Design review of a nanobody against a Pseudomonas DUF1289 protein

The target was a DUF1289 domain-containing protein from Pseudomonas. Its site comprised a helix near the C-terminus, the loop leading into it, and neighbouring residues from earlier in the chain.

Target sequence: MNRIKTPCIGLCSTVYGDAVCRGCKRYDDEIIAWNGYDEARKGAVMQRLDGWLAQAMRDRCEVVDVERLLAGAKVLGVHGGSRAFVHHCAYEVIRRGARVITALEDYGIRLLPAVASLPLDELRDLLDQAVFQMAVQASTA

Starting nanobody (VHH) sequence: QVQLVETGGGLVQPGGSLRLSCTASGFPAGMNFRTWYRQAPGKQRELVAVINTKSGYTNYTDSVRGRFTISRDNTKNMVYLQMNSLKPEDTAVYYCNVATGLSWGQGTQVTVSS

A model of the two together, with the target as the first chain:
């Protein structure tokens, strides 16, 4: 069974008038409509989020072992970890594990030199901020 | 809307120095990372240096380590790239951004030639 889980991580900032949720990076109308979407629509939203994360990760980190990633995601309690959205899964591992992970390669993620000594909570913030800006850019005409 | 403007490029002889500047506007609160990239003709754009303007973290690609220094002036909302001991292989258009998926400015041309 391969149902796409909500990417929601808490209270969405769109209830405060934002067009893009600062947490999950979905558009306001997507959040409202999510429970009525079929799997193809949910997949399209997740593919967009994954693509933005792939762009944010370029030259910084990469998934080098999908099996370790998926296993590590389960250990950290990441909901909806999927081979279909590997960059989103990697981001969620970094987000949930920022204070406990000592070696990201145990989770199938390699750091590239530009961020090799960056604390994981700063790497999380970099990826989050970059994706939020991509979503904001895409949301404006 | 985030706008990034790169300045300070020019023509310089090998061994020379240049200082590039990145002026930023329209950034949301808490967006602290800046990255210099460069793109030589016919090559892929590559990361050169990164700074977290809040924490002071910096790092560099290996080909520029020890020659280039990224820095900040938060009172002017500026990020700089001091480029010393320039080599012909440093010739490129230099860009300031946060990540590859964001809109790029015009960049600033650096040419190292005798």
């Amino acid at each position: 069974m391969n149902r796409i889980k909500t990417p929601c991580i808490g209270l969405c900032s769109t209830v405060y008038g934002d067009a893009v949720c600062r947490g999950c990076k979905r558009y306001d109308d997507e959040i409202i409509a999510w429970n009525g979407y079929d799997e193809a629509r949910k997949g399209a939203v997740m593919q967009r989020l994954d693509g933005w994360l792939a762009q944010a990760m370029r030259d910084r980190c990469e998934v080098v072992d999908v099996e370790r990633l998926l296993a590590g995601a389960k250990v950290l309690g990441v909901h909806g970890g999927s081979r279909a959205f590997v960059h989103h899964c990697a981001y969620e591992v970094i987000r949930r594990g920022a204070r406990v992970i000592t070696a990201l390669e145990d989770y199938g993620i390699r750091l590239l030199p530009a961020v090799a000594s960056l604390p994981l909570d700063e790497l999380r913030d970099l990826l989050d901020q970059a994706v939020f800006q991509m979503a904001v850019q895409a949301s404006t005409a | 809307q985030v706008q990034l403007v790169e300045t300070g490029g020019g023509l310089v002889q090998p061994g020379g120095s240049l200082r590039l500047s990145c002026t930023a506007s329209g950034f949301p609160a808490g967006m602290n990372f800046r990255t210099w990239y460069r793109q030589a003709p016919g090559k892929q754009r590559e990361l050169v240096a990164v700074i977290n303007t809040k924490s002071g973290y910096t790092n560099y690609t290996d080909s520029v380590r020890g020659r280039f220094t990224i820095s900040r002036d938060n009172t002017k909302n500026m990020v700089y790239l001091q480029m010393n001991s320039l080599k012909p292989e440093d010739t490129a258009v230099y860009y300031c951004n946060v990540a590859t998926g964001l809109s790029w400015g015009q960049g600033t041309q650096v040419t190292v030639s005798s």

All structures and binding outcomes here were predicted, and none was measured. Numbering runs sequentially along each chain and follows no antibody scheme. Each step made substitutions in the working design, meaning the best binder up to that point.

Step 1 made S55G/G101Y. In CDR2, S55 had hydrogen-bonded to target E122, while G101 in CDR3 had only grazed target Q55, M134 and Q137. The mutant was expected to bind far less avidly than the starting design and was set aside. It had no reliable pose, so loss of the serine hydroxyl could not be distinguished from crowding by the tyrosine.

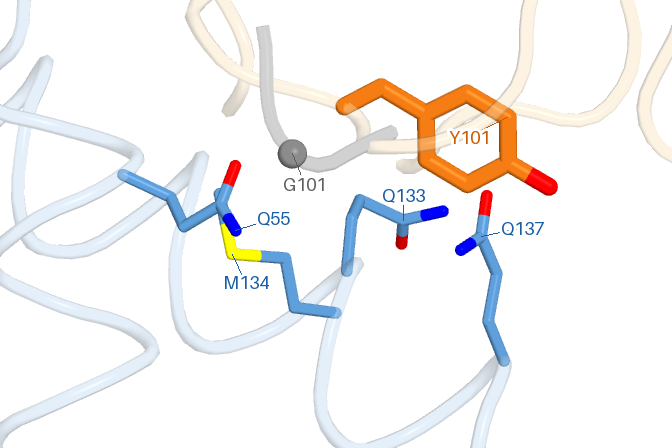
G101Y is laid onto the earlier pose, with the old residue gray, the new one orange, and target Q55, Q133, M134 and Q137 blue. Dashes in these pictures mark polar contacts in a single prediction; the discussion ignores those that don't recur across predictions.

Step 2 made N32D/Y57R/G101P. N32 in CDR1 had bonded through its backbone to target Q129. Y57 in CDR2 had bonded to the backbone of target A114 and rested against S117 and L118, and binder G101 had made only glancing contact. With these substitutions, predicted affinity climbed, and all three entered the working design. R57 formed a salt bridge with target E122 and lay against L118 and P119. Binder D32 added a hydrogen bond to target Q129, and P101 stayed peripheral. Pairing opposite charges plausibly outweighed hydrogen bonds lost elsewhere to target R60 and P113, though no substitution was tested alone.

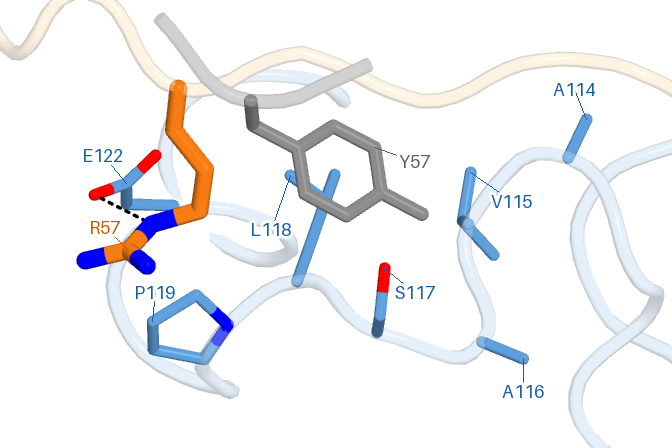
Y57R is shown with target A114 through P119 and E122.

Step 3 made S55Y/R57Y/L102F. S55 and R57 had both engaged target E122, and L102 in CDR3 had packed against target M134, Q137 and A138. The combination badly hurt predicted binding and was dropped. The binder could not be placed with confidence. Returning to tyrosine at position 57 removed the positive charge, and the other new rings may have been too bulky.

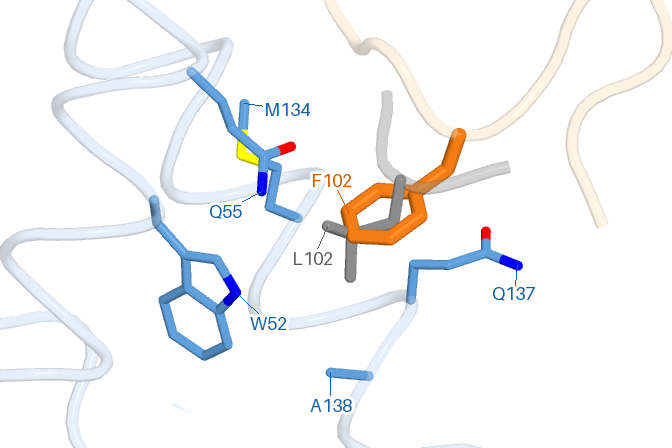
L102F is shown with target W52, Q55, M134, Q137 and A138.

Step 4 made T35V/N52S. T35 in CDR1 had brushed target R60, and N52 in CDR2 had hydrogen-bonded to target E122. Modelled binding was far worse than that of the working design, which stood. No dependable pose emerged. Serine may have been too short to reach the glutamate, although the valine also removed a hydroxyl near the target arginine.

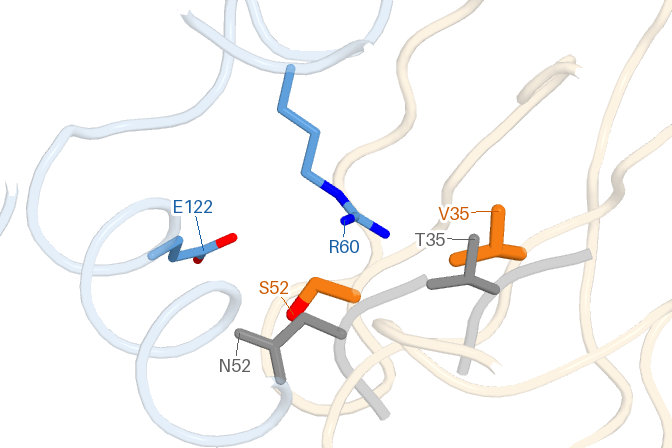
N52S and T35V are shown with target R60 and E122.

Step 5 made S55D/L102I. S55 had bonded to target E122, and L102 had lain along the C-terminal helix, its backbone bonded to target Q137. This mutant was expected to bind far less avidly and was discarded. Its placement was uncertain, but an aspartate beside the target glutamate would be expected to repel it. Isoleucine, which branches closer to the backbone than leucine, may also have fitted poorly.

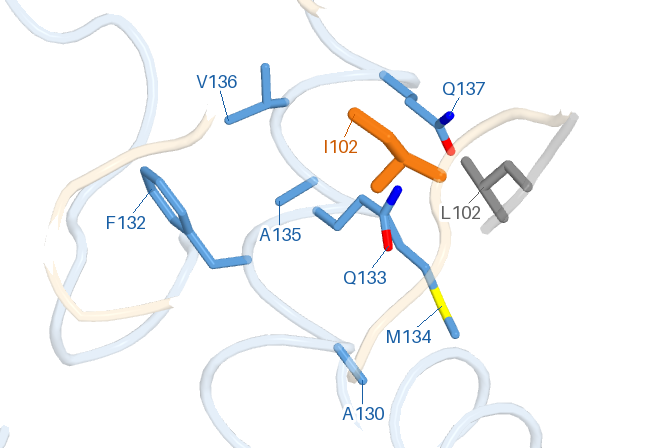
L102I is laid onto the earlier pose beside target A130 and F132 through Q137.

Step 6 made F33L/S103N. F33 in CDR1 had spanned target E122, D125, L126 and Q129, whereas S103 in CDR3 had scarcely reached target Q137. Computed affinity fell steeply, and neither change was kept. There was no trustworthy complex to inspect. Losing the ring was the likelier cause, since leucine offers less surface to lay across successive helical turns.

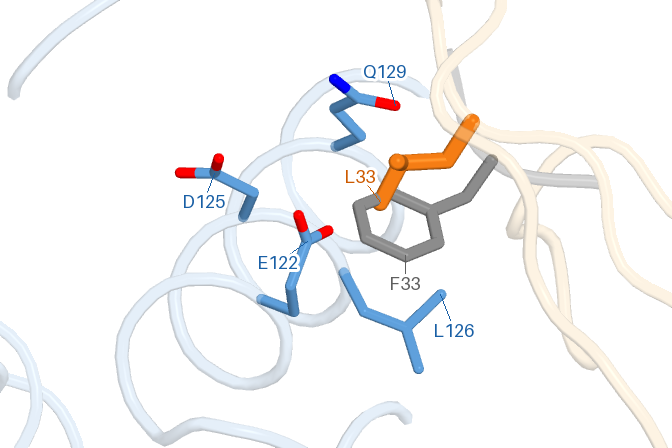
F33L is shown with target E122, D125, L126 and Q129.

Step 7 made R57W/T100H. R57 had supplied the salt bridge to target E122, and T100 in CDR3 a hydrogen bond to target R60. The pair greatly harmed predicted binding and was left behind. With no settled pose, the cause stayed open. Tryptophan could not replace the arginine's charge, and histidine may have been too polar for its surroundings.

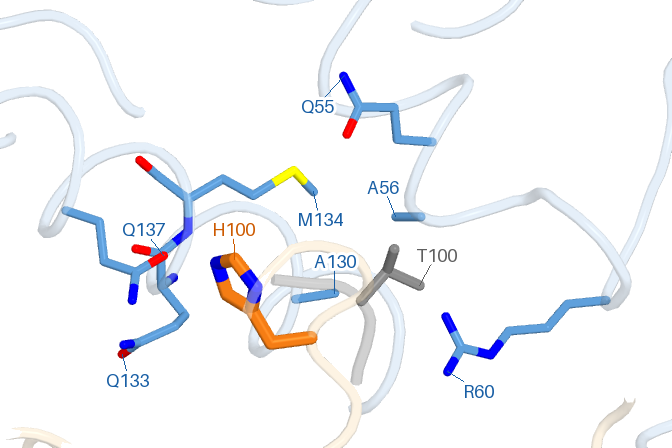
T100H is shown with target Q55, A56, R60, A130 and M134.

Step 8 made T35S/N59H/S103T. N59 in CDR2 had touched target A114 and hydrogen-bonded to S117, while binder T35 and S103 had lightly met target R60 and Q137, respectively. Predicted binding was worse than that of the working design, which was retained. H59 leaned on target L118 without the hydrogen bond, and binder S35 and T103 made no lasting contact. The pose shifted, bringing binder P28 onto target F132 and V136 but breaking the bond from framework Y37 to target R60. Histidine may have suited the target loop less well than a smaller polar residue.

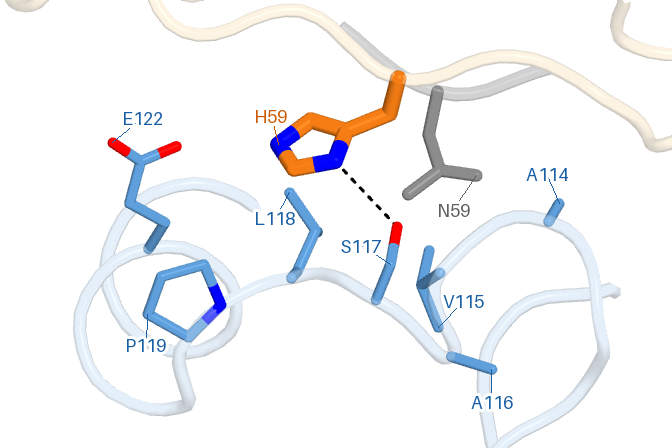
N59H is shown with target A114 through P119 and E122.

Step 9 made F33Y/P101S/L102D. F33 had covered the target helix between E122 and Q129, P101 had skimmed target Q137, and L102 had packed around target M134. The mutant was expected to bind far less avidly and went no further. It gave no convincing pose. Possible causes included burying a new hydroxyl, loosening CDR3 by removing proline, and putting a charge where leucine had packed.

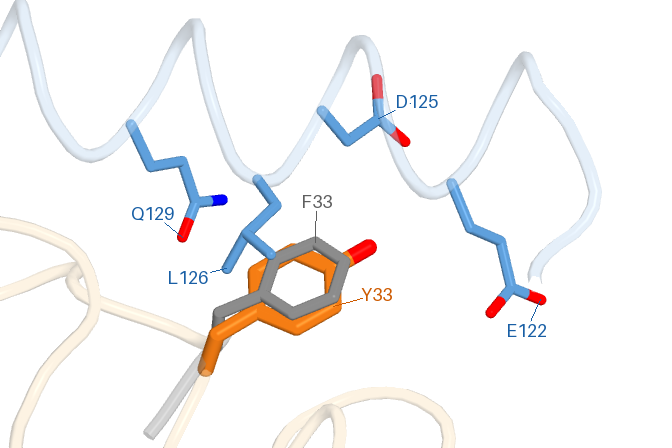
F33Y is shown with target E122, D125, L126 and Q129.

Step 10 made M31Q/T58V. M31 in CDR1 had rested on target Q129, F132 and Q133, and T58 in CDR2 had just reached target S117. Predicted affinity dropped, so the working design stayed. Q31 still packed against both target glutamines and bonded to the backbone of Q129, but it no longer touched F132. Binder V58 had no stable contact. The new hydrogen bond perhaps failed to repay the loss of methionine's nonpolar packing.

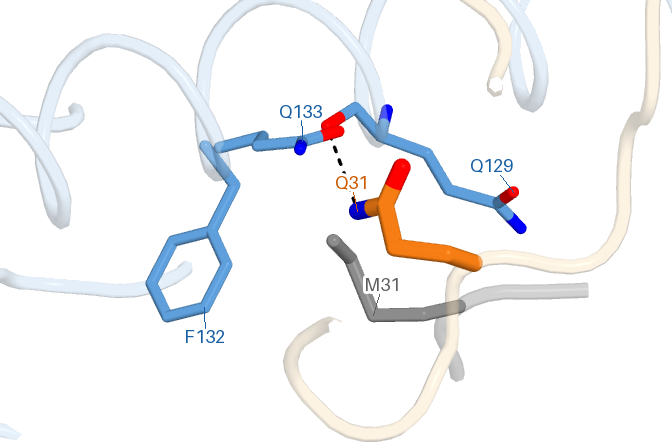
M31Q is shown with target Q129, F132 and Q133.

Step 11 made P28E/L102D/S103P. P28 in CDR1 had held no steady contact, L102 had packed against target M134, Q137 and A138, and S103 had sat at the interface's edge. The set severely hurt modelled binding and was rejected. No pose was reliable. Aspartate at binder position 102 was again a suspect, although proline could also have distorted the adjoining backbone.

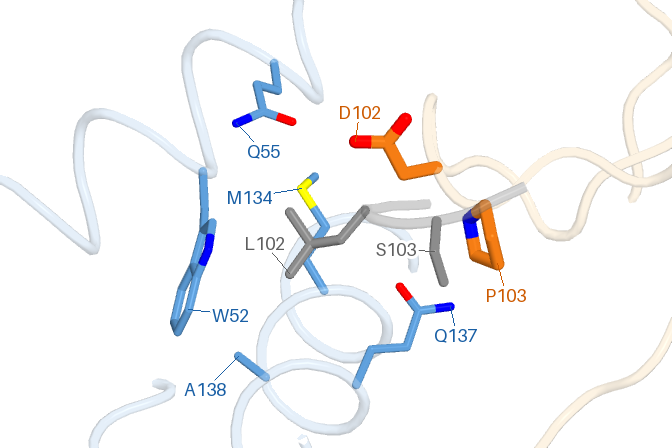
L102D and S103P are shown with target W52, Q55, M134, Q137 and A138.

Step 12 made D32N/T100F. D32 had bonded to target Q129 through both backbone and side chain, and T100 had bonded to target R60. Predicted binding was better than that of the working design, and both substitutions were carried forward. F100 settled among target Q55, A56, A130 and M134, its backbone bonded to Q133, while the backbone of binder A99 picked up target R60. The restored N32 kept the aspartate's bonds. This suggested, without isolating it, that the gain came from a nonpolar ring bridging two target helices.

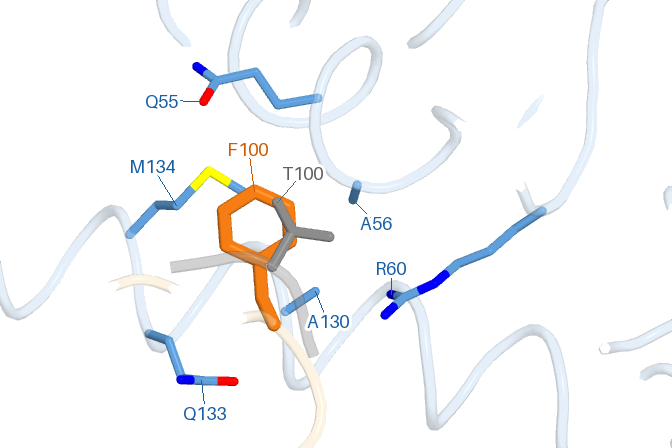
T100F is shown with target Q55, A56, R60, A130, Q133 and M134.

Step 13 made G30H/N52D. The backbone of G30 in CDR1 had bonded to target Q129, and N52 had bonded to and packed against target E122. The mutant was expected to bind far less avidly and was not adopted. H30 kept the backbone bond and reached target R22 and F132. D52, however, put a negative charge beside target E122, and binder S55 lost its bond to that residue. Repulsion was the most likely explanation.

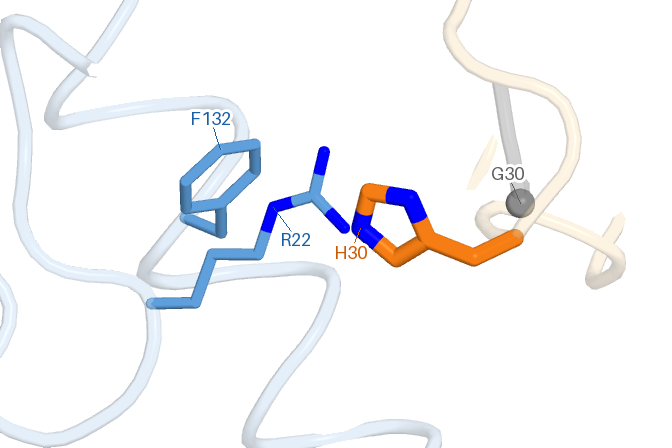
G30H is shown with target R22 and F132.

Step 14 made M31F/F100V. M31 had lain against target Q129 and Q133, and F100 had occupied the space between target Q55, A56, A130 and M134. Computed affinity fell sharply, leaving the working design unchanged. The binder's position was unresolved. Valine was probably too small to span the helices, and a rigid ring may have been a poor replacement for flexible methionine.

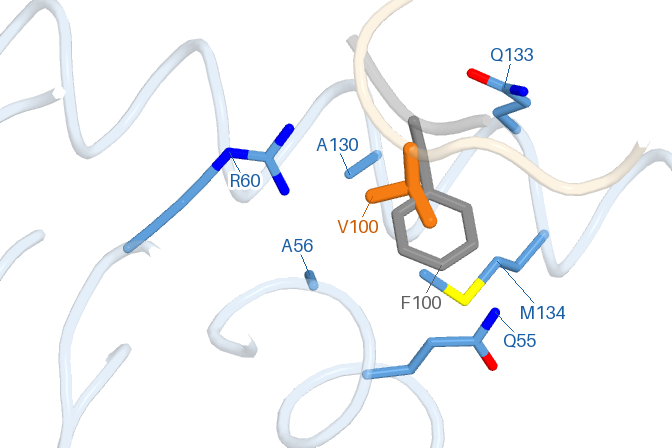
F100V is shown with target Q55, A56, R60, A130, Q133 and M134.

Step 15 made N32G/P101E. N32 had hydrogen-bonded to target Q129, and P101 had by now come into faint contact with target R60. The changes did great harm to predicted binding and were dropped. No credible pose remained to explain this. Glycine removed a bonding side chain, and both substitutions may have made their loops more flexible.

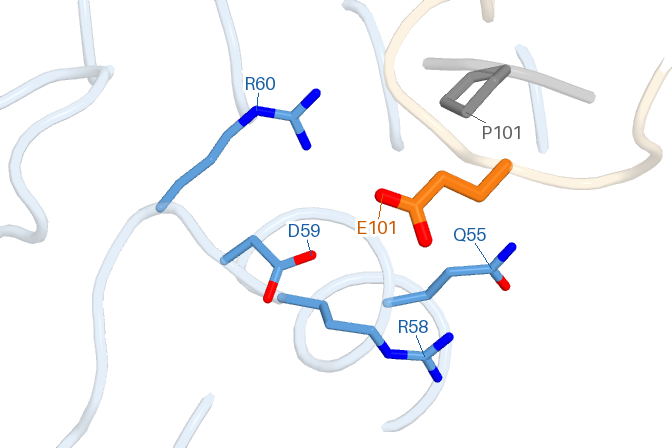
P101E is shown with target Q55, R58, D59 and R60.

Step 16 made G30H/S55Y. G30 had bonded to target Q129 through its backbone, and S55 to target E122 through its hydroxyl. Modelled binding was far worse than that of the working design, which stood. The variant could not be reliably placed. Histidine had been accommodated in the pose from step 13, pointing tentatively to the bulky tyrosine, although both variants carrying G30H fared poorly.

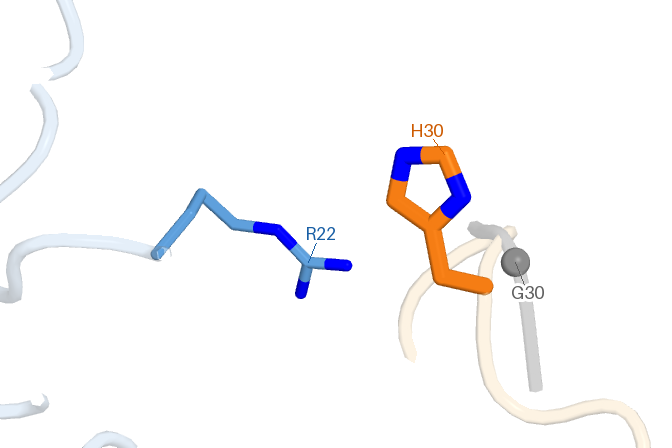
G30H is shown with target R22.

Step 17 made A29D/N59S. The backbone of A29 in CDR1 had bonded to target R22. N59 had bonded to the backbones of target A114 and V115 and also touched S117 and L118. This mutant was expected to bind more avidly, and it became the working design. S59 bonded to the backbones of target A114, A116 and S117, framework T61 came against target A114, and binder D29 only brushed target R22. The shorter serine probably let the target loop sit closer, though a contribution from the aspartate could not be excluded.

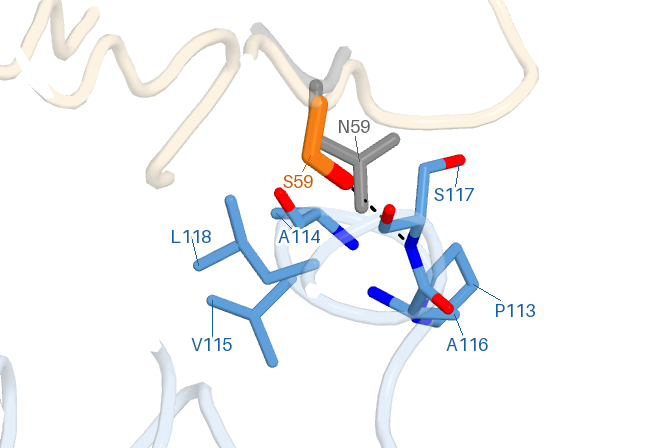
N59S is shown with target P113 through L118.

The best design was the product of step 17, carrying A29D/Y57R/N59S/T100F/G101P relative to the start. It was predicted to bind far better than the starting nanobody, with a confidently modelled interface.

Final sequence: QVQLVETGGGLVQPGGSLRLSCTASGFPDGMNFRTWYRQAPGKQRELVAVINTKSGRTSYTDSVRGRFTISRDNTKNMVYLQMNSLKPEDTAVYYCNVAFPLSWGQGTQVTVSS

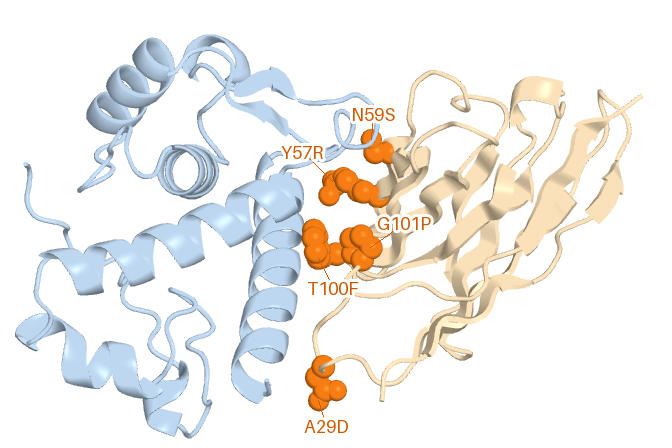
The final complex is shown with the target pale blue, the binder pale orange, and side chains that differ from the start as orange spheres.

Overall, the predictions favored a binder that surrounded target E122 with neutral hydrogen-bond donors, N52 and S55, and the positive charge of R57. Along the target's C-terminal helix they favored nonpolar packing from binder M31, F33 and L102, with F100 reaching across to the neighbouring helix. Target Q129 took hydrogen bonds from the backbone of binder G30 and from asparagine or aspartate at position 32, and target R60 took them from Y37 and the A99 backbone. A small polar residue at binder position 59 suited the target loop, and proline at 101 may have helped shape CDR3.

The predictions disfavored acids at binder positions 52, 55 and 102, bulk at 55, loss of the charge at 57, and replacement of phenylalanine at 33 or 100. Because substitutions always came in groups, each of these preferences remained an inference.